Client: How does a binder grip a site where an exposed strand edge and a leucine lie among charged side chains? The target is a DUF306 domain-containing protein from Jiangella, possibly just one domain of it, and I have a 94-residue minibinder.

The target sequence is MPIISRALTAAGLSTVLLLASCVDGTGRDVEYGLSVVPDLGDLDGRTLAADRIVDPDRDIVPGSRITMSFTTDSVSVDAGCNTLRGRASIDDHELVLDQLASTLQACDDALEEQDRWLTSFLTSRPRFDRTDDDFHLSRDDTEIHLILEDD

The starting binder is MIFFKGGELFGGIYLENKNGELKPLFPAETEEELDEAKEKIKNSKELLEEAKKSGYEPIVIIFSPEFRKFIRENPEIEDYEELLERFREERKKR

Modelled complex:
Amino acid sequence: MPIISRALTAAGLSTVLLLASCVDGTGRDVEYGLSVVPDLGDLDGRTLAADRIVDPDRDIVPGSRITMSFTTDSVSVDAGCNTLRGRASIDDHELVLDQLASTLQACDDALEEQDRWLTSFLTSRPRFDRTDDDFHLSRDDTEIHLILEDD
Amino acid sequence: MIFFKGGELFGGIYLENKNGELKPLFPAETEEELDEAKEKIKNSKELLEEAKKSGYEPIVIIFSPEFRKFIRENPEIEDYEELLERFREERKKR
Repeated sequence: MPIISRALTAAGLSTVLLLASCVDGTGRDVEYGLSVVPDLGDLDGRTLAADRIVDPDRDIVPGSRITMSFTTDSVSVDAGCNTLRGRASIDDHELVLDQLASTLQACDDALEEQDRWLTSFLTSRPRFDRTDDDFHLSRDDTEIHLILEDD
Repeated sequence: MIFFKGGELFGGIYLENKNGELKPLFPAETEEELDEAKEKIKNSKELLEEAKKSGYEPIVIIFSPEFRKFIRENPEIEDYEELLERFREERKKR
């Protein structure tokens, strides 16, 4: 009996991507899409803007903006007060920095704390994920959600 | 050139020129020492003006936990640029 009969041209069963949605314990809907490791070179010339921090004790300082831009091997961060920069790579789905250099502007305490927190978080090898124009940097119970800005 | 004196280094305040060359100003072994260094720099106006005439600007550098671990594990290497080059090379070999 031939195994390759054309009865399986219902190979319109071809690959159906199963997108699963679940609701987390916070009452928020969580949609699972296909996420990938960002290619830093693909972000060259583009800007990611943080729209929220997911953390019980922290949010973006009101009135400030956090943005990130990359080249193939570097990152630049506008942290609201200071600009941070460093060499960047992806290793094992994580964003890896060896150090961050920062400008030395004096700002109010909230913005200085944001600089400090961002430096600590970004050097902790956070997992970096991309789904379309949505990006996530995450570690433990903390996440920064970023959106690719329009041209 | 930047030379470590042994011990753990958290980061510090450095002077950087347009070519990316670094001179140490206030090395910091702890985050508390870095905070103290930031206070010192507020009272260092004349020093910063002299540095600026030579093309140097102050920056803060914080080392990642992984790089700090590498420094501790290689105490025989005293030169910062050598440490960083060796650290980056080791990661490429993986």

Consultant: Polar groups that give up water need new partners. Here the binder's third strand pairs with the target's backbone at Asp98, Leu100 and Ser102, while its helices reach target Leu104 and the surrounding charges. Every structure and outcome we discuss is a computer prediction, untested by experiment.

Client: Does p.Ile62Thr + p.Ser64Thr + p.Phe67Glu give the target a stronger partner than the starting binder?

Consultant: No, an equivalent one is predicted, so the start stays. Thr62 keeps its backbone bond to target Leu100 but leaves target Thr119, and Thr64 loses serine's hydrogen bonds to target Leu97 and Asp98. Glu67 bonds to the target's Gln99 backbone, though near the like-charged Asp98. Gains and losses may cancel.

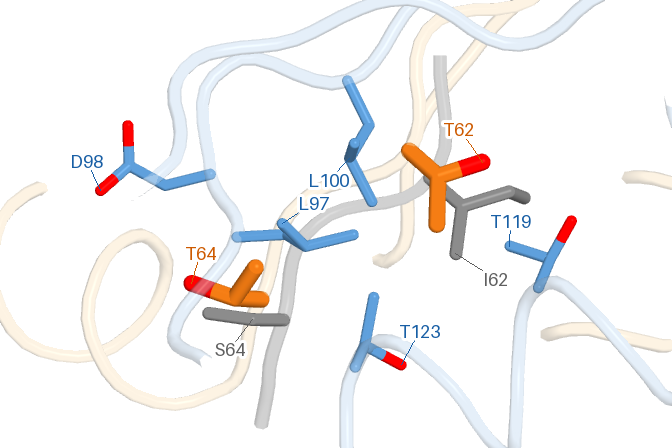
Binder p.Ser64Thr and p.Ile62Thr beside target Asp98, Leu100, Thr119 and Thr123, with old side chains gray, new ones orange and target residues blue. These views use one predicted model apiece and draw its polar contacts as dashes; the text counts only contacts that most of the models share.

Client: Is the binder improved by p.Glu16Lys + p.Ile61Val?

Consultant: It appears not; predicted binding worsens sharply. Binder Glu16 originally forms a salt bridge with target Arg85, and binder Ile61 rests against target Gln99 and Ala101. The candidate has no dependable placement, so its contacts cannot explain the drop.

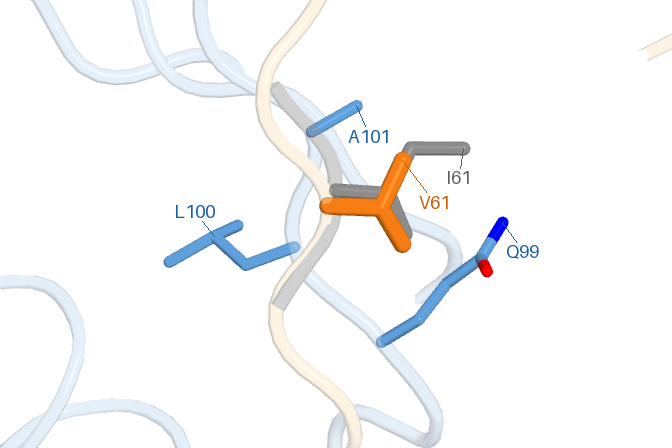
Binder p.Ile61Val beside target Gln99, Leu100 and Ala101.

Client: Which word fits binding with p.Ile59Val + p.Glu66Val: stronger or weaker?

Consultant: Weaker, by a wide predicted margin, and the model cannot settle on a complex. Binder Ile59 only grazes the target's strands, whereas binder Glu66 pairs with target Arg125. Valine cannot form that salt bridge, which may contribute.

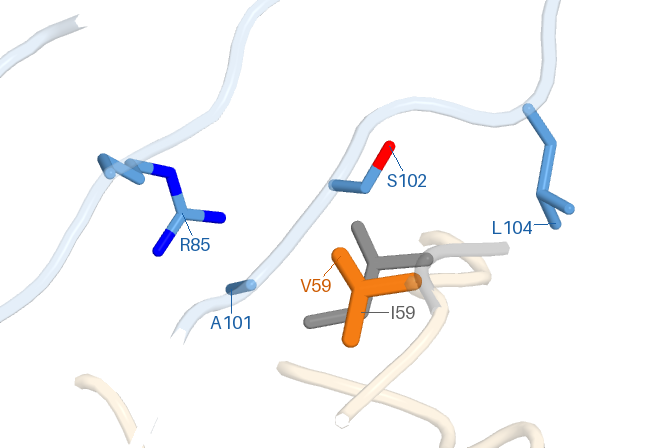
Binder p.Ile59Val beside target Arg85, Ala101, Ser102 and Leu104.

Client: Can p.Ile62Thr + p.Glu66Asp out-bind the best design so far?

Consultant: Yes, it is predicted to, and both mutations carry forward. Thr62 holds both the backbone bond to target Leu100 and the contact with target Thr119. The shorter Asp66 keeps the salt bridge to target Arg125 and also nestles against it, while binder Lys42 pairs with target Glu112. Better charge pairing may help, but neither mutation is isolated.

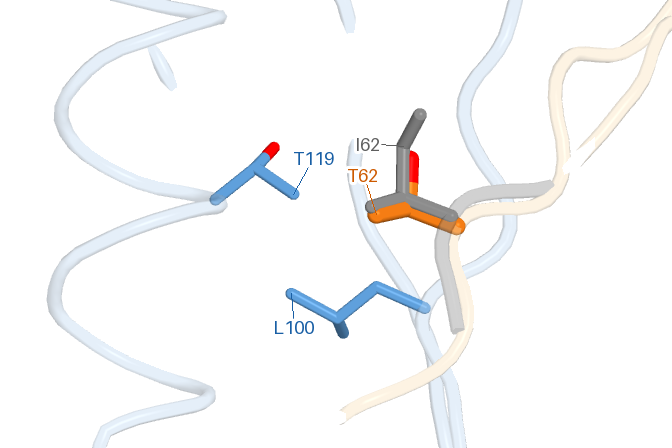
Binder p.Ile62Thr beside target Leu100 and Thr119.

Client: Is binding gained or reduced with p.Phe63Asp + p.Tyr80Phe + p.Phe87Tyr?

Consultant: Greatly reduced in the prediction, with no credible docking. In the best design so far, binder Phe63 lies against target Gln99, binder Tyr80 hydrogen-bonds to it, and binder Phe87 covers target Val96 and Asp98. Removing a ring and a hydroxyl plausibly strips Gln99 of its partners.

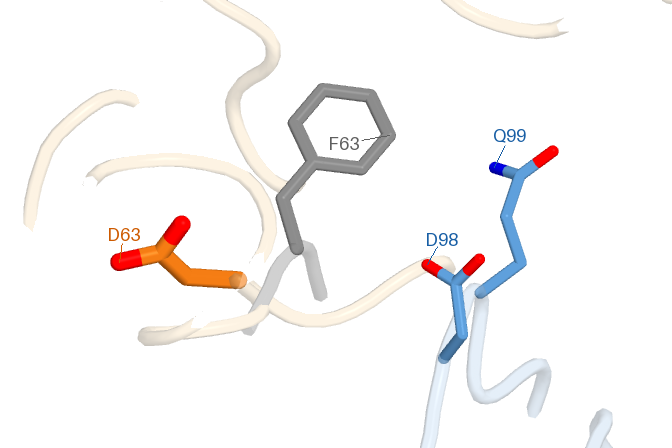
Binder p.Phe63Asp beside target Asp98 and Gln99.

Client: If the binder carried p.Ile41Leu + p.Phe63Met, would binding get stronger?

Consultant: No, it is expected to weaken considerably. Leu41, in the first helix, only brushes target Leu104, and Met63 hardly reaches target Gln99; their predecessors sit firmly against those residues. Both replacements are hydrophobic, so shape seems to matter too.

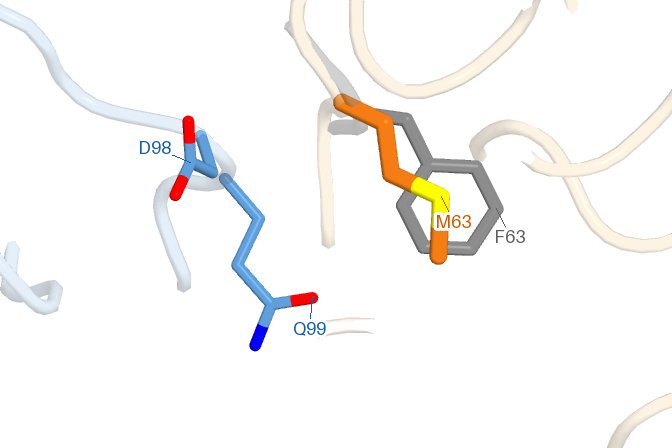
Binder p.Phe63Met beside target Asp98 and Gln99.

Client: Could you check whether p.Ile41Val + p.Phe70Tyr makes a stronger partner?

Consultant: Yes, a stronger one is predicted, and we keep both. Valine, branched near the backbone like isoleucine, stays against target Leu104. Binder position 70 makes no lasting target contact with either ring. Binder Arg91 gains a salt bridge to target Asp98, but other contacts lapse, so the gain is only partly explained.

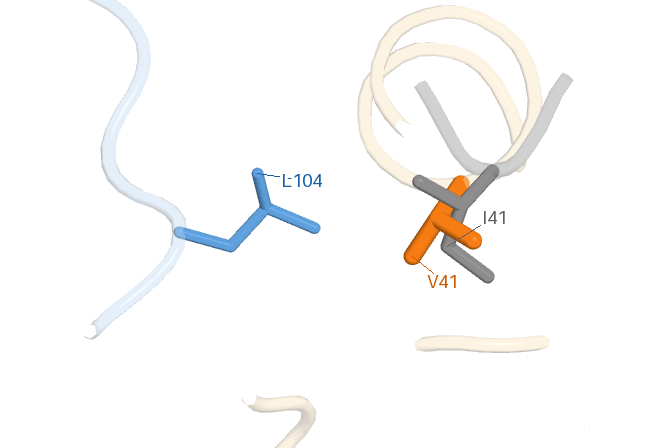
Binder p.Ile41Val beside target Leu104.

Client: Does p.Glu39Arg + p.Ser64Tyr improve the binder?

Consultant: Apparently not; modelled binding is much worse. Arg39 removes a like-charge pairing with target Glu112 but finds no steady partner. Tyr64 touches target Gln99 and Thr123, giving up serine's hydrogen bonds to target Asp98. Threonine also loses those bonds in a candidate that ties, so tyrosine's bulk may be the greater problem.

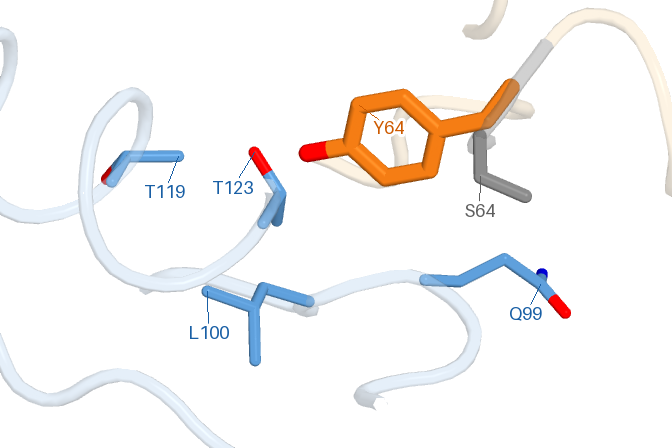
Binder p.Ser64Tyr beside target Gln99, Leu100, Thr119 and Thr123, with the old binder laid onto the new pose.

Client: Stronger or weaker with p.Gly12Leu + p.Glu16Lys + p.Ile61Val?

Consultant: Stronger, by prediction, and all three carry forward. Val61 keeps isoleucine's contacts with target Gln99 and Ala101, and binder Ile59 now settles against Ala101 too. Lys16 gives up the bridge to target Arg85, and position 12 has no steady target contact before or after. Two of these mutations fare badly in the starting binder, so context evidently matters. Leu12 might stabilize the binder's fold, but the contacts do not show why.

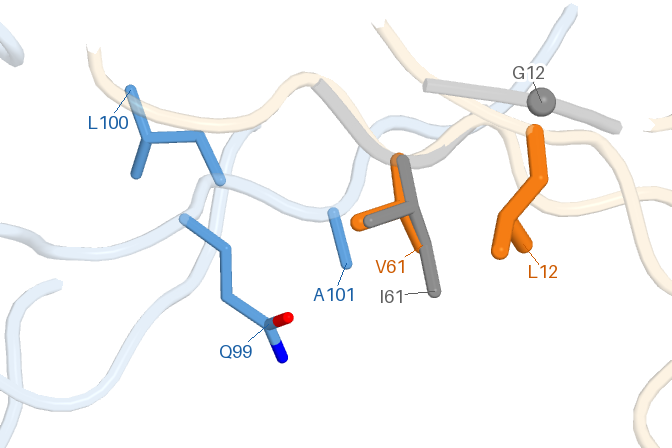
Binder p.Ile61Val and p.Gly12Leu, with target Gln99, Leu100 and Ala101.

Client: Can p.Lys42Glu + p.Leu84Phe out-bind the best design so far?

Consultant: No, it falls short in the prediction. Glu42 still touches target Leu104, but leaves target Ala106 and turns a salt bridge with target Glu112 into likely repulsion. Phe84 adds contact with target Gln99, while binder Arg88 loses its bridge to target Asp98. Poorer charge matching is a reasonable explanation.

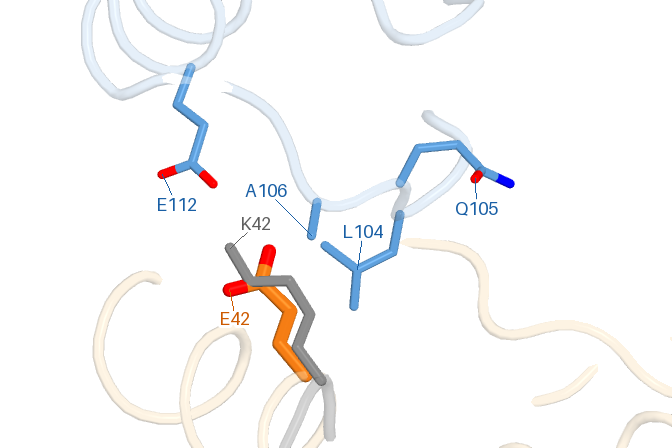
Binder p.Lys42Glu beside target Leu104, Gln105, Ala106 and Glu112.

Client: Does p.Phe63Tyr + p.Arg91Asp gain or reduce binding?

Consultant: It reduces predicted binding. Tyr63 preserves the ring's contact with target Gln99. The binder's new Asp91 loses arginine's bridge to target Asp98 and faces the target's own Asp91, making the charge reversal the likelier cause.

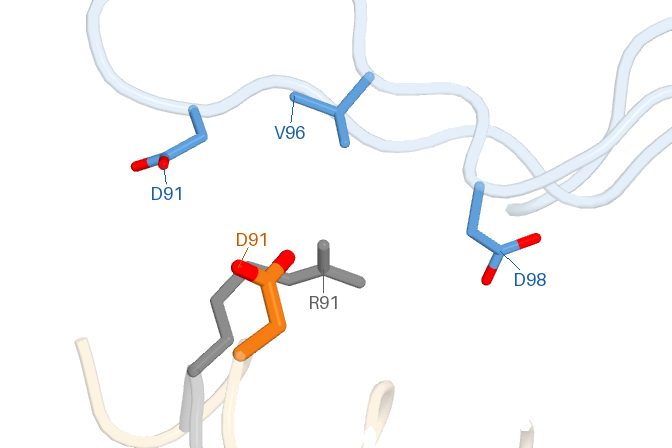
Binder p.Arg91Asp beside target Asp91, Val96 and Asp98.

Client: With p.Glu31Ala + p.Pro58Asp, would binding get stronger?

Consultant: No, it is predicted to weaken drastically, leaving no trustworthy pose. Binder Glu31 only skims target Arg116, but binder Pro58 sits against target Leu104. A carboxylate probably suits that nonpolar neighbor poorly.

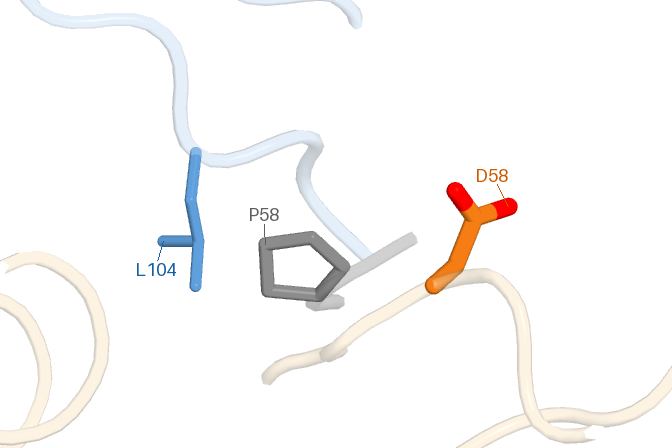
Binder p.Pro58Asp beside target Leu104.

Client: Would the target find a stronger partner in p.Lys38Phe + p.Val60Glu?

Consultant: No, a far weaker one is predicted, again without a reliable placement. Binder Lys38 and Val60 both lean on target Leu104, and Val60 also pairs its backbone with target Ser102. Phe38 would remove a positive charge near target Arg116, but burying Glu60 beside leucine could cost much more.

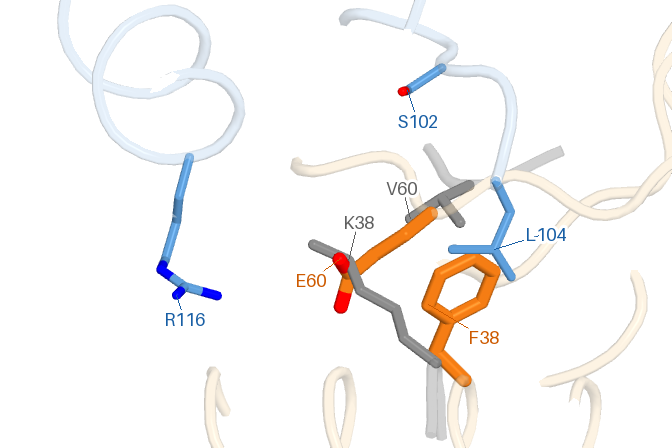
Binder p.Val60Glu and p.Lys38Phe beside target Ser102, Leu104 and Arg116, with the variant laid onto the earlier design's pose.

Client: Is the binder improved by p.Asp35Glu + p.Glu57Ser + p.Phe67Lys?

Consultant: It appears not; computed binding worsens. Glu35 keeps the salt bridge to target Arg116 and adds packing, while Ser57 loses a faint contact with target Thr103. Lys67 moves against target Asp98 without forming a bridge, and binder Leu84 and Phe87 lose touch with that aspartate. The rearrangement may outweigh the added contacts.

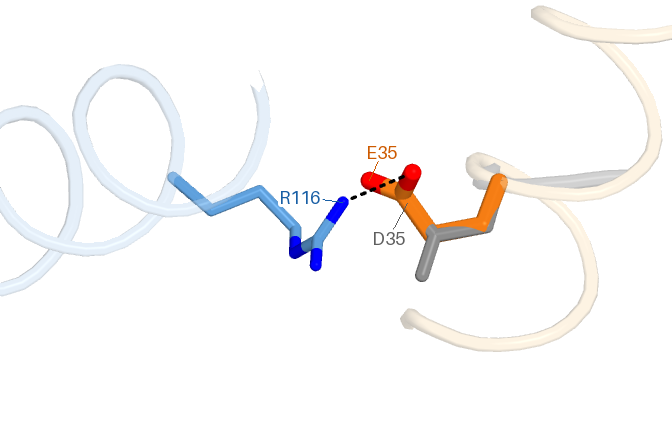
Binder p.Asp35Glu beside target Arg116.

Client: Which describes p.Val41Ser + p.Leu84Ala + p.Arg94His: stronger or weaker?

Consultant: Weaker, the prediction says. Ser41 scarcely meets target Leu104, Ala84 no longer reaches target Asp98, and His94, at the binder's tail, drops the salt bridge to target Asp91. Each smaller side chain gives up a contact, so the cost may be shared.

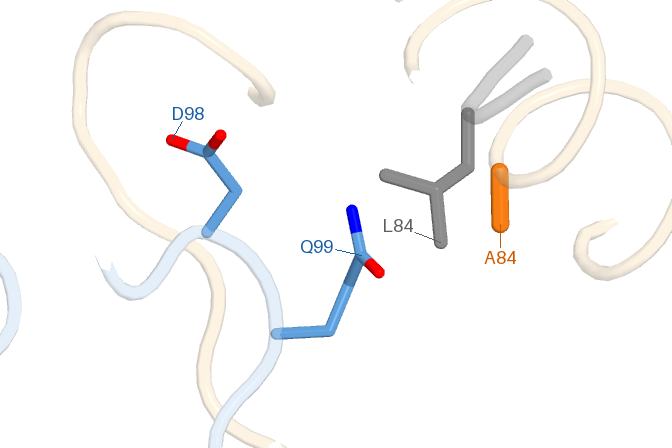
Binder p.Leu84Ala beside target Asp98 and Gln99.

Client: Can p.Ile59Trp + p.Thr62Val + p.Leu84Ile out-bind the best design so far?

Consultant: No, it is predicted to fall short. Trp59 spreads beyond target Ala101 onto Arg85, Ser102 and Thr103. Val62 keeps its contacts with target Leu100 and Thr119, and Ile84 still meets target Asp98. The contacts leave the decline unexplained; touching more of the target does not guarantee a gain.

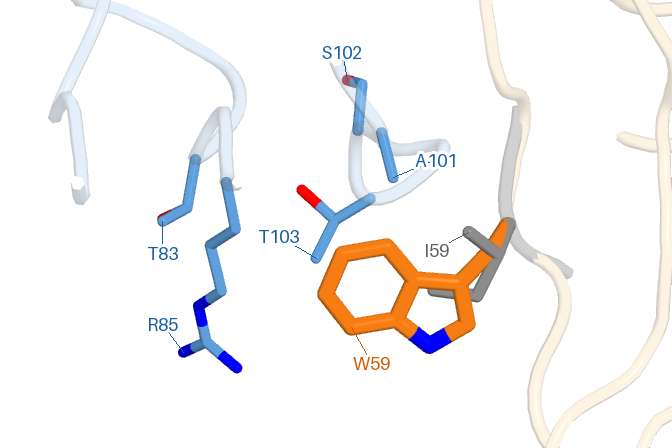
Binder p.Ile59Trp beside target Thr83, Arg85, Ala101, Ser102 and Thr103.

Client: Which design is best overall?

Consultant: The one carrying p.Gly12Leu + p.Glu16Lys + p.Ile41Val + p.Ile61Val + p.Ile62Thr + p.Glu66Asp + p.Phe70Tyr. It is predicted to bind far better than the start, with a confidently modelled interface.

Its sequence is MIFFKGGELFGLIYLKNKNGELKPLFPAETEEELDEAKEKVKNSKELLEEAKKSGYEPIVVTFSPDFRKYIRENPEIEDYEELLERFREERKKR

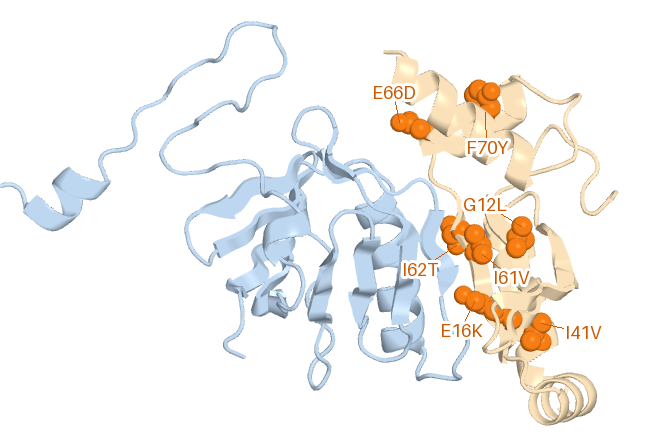
The final complex, with the target pale blue, the binder pale orange and side chains that differ from the start as orange spheres.

Client: What does this target want from a binder?

Consultant: The predictions favor backbone pairing from binder Val60, Thr62 and Ser64 to target Ser102, Leu100 and Asp98. They favor compact side chains along that edge, small at binder position 64, with an aromatic ring at 63 against target Gln99. Target Leu104 is best served by nonpolar cover from binder Val41, Pro58 and Val60.

Around this core, they favor matched charges: binder Asp35 with target Arg116, binder Lys42 with target Glu112, binder Arg88 and Arg91 with target Asp98, and binder Arg94 with target Asp91. They disfavor acids at binder positions 42, 58, 60, 63 and 91, bulk at 64, and side chains at 41 that lose hold of target Leu104. Because the mutations come in groups, each single-position preference remains an inference.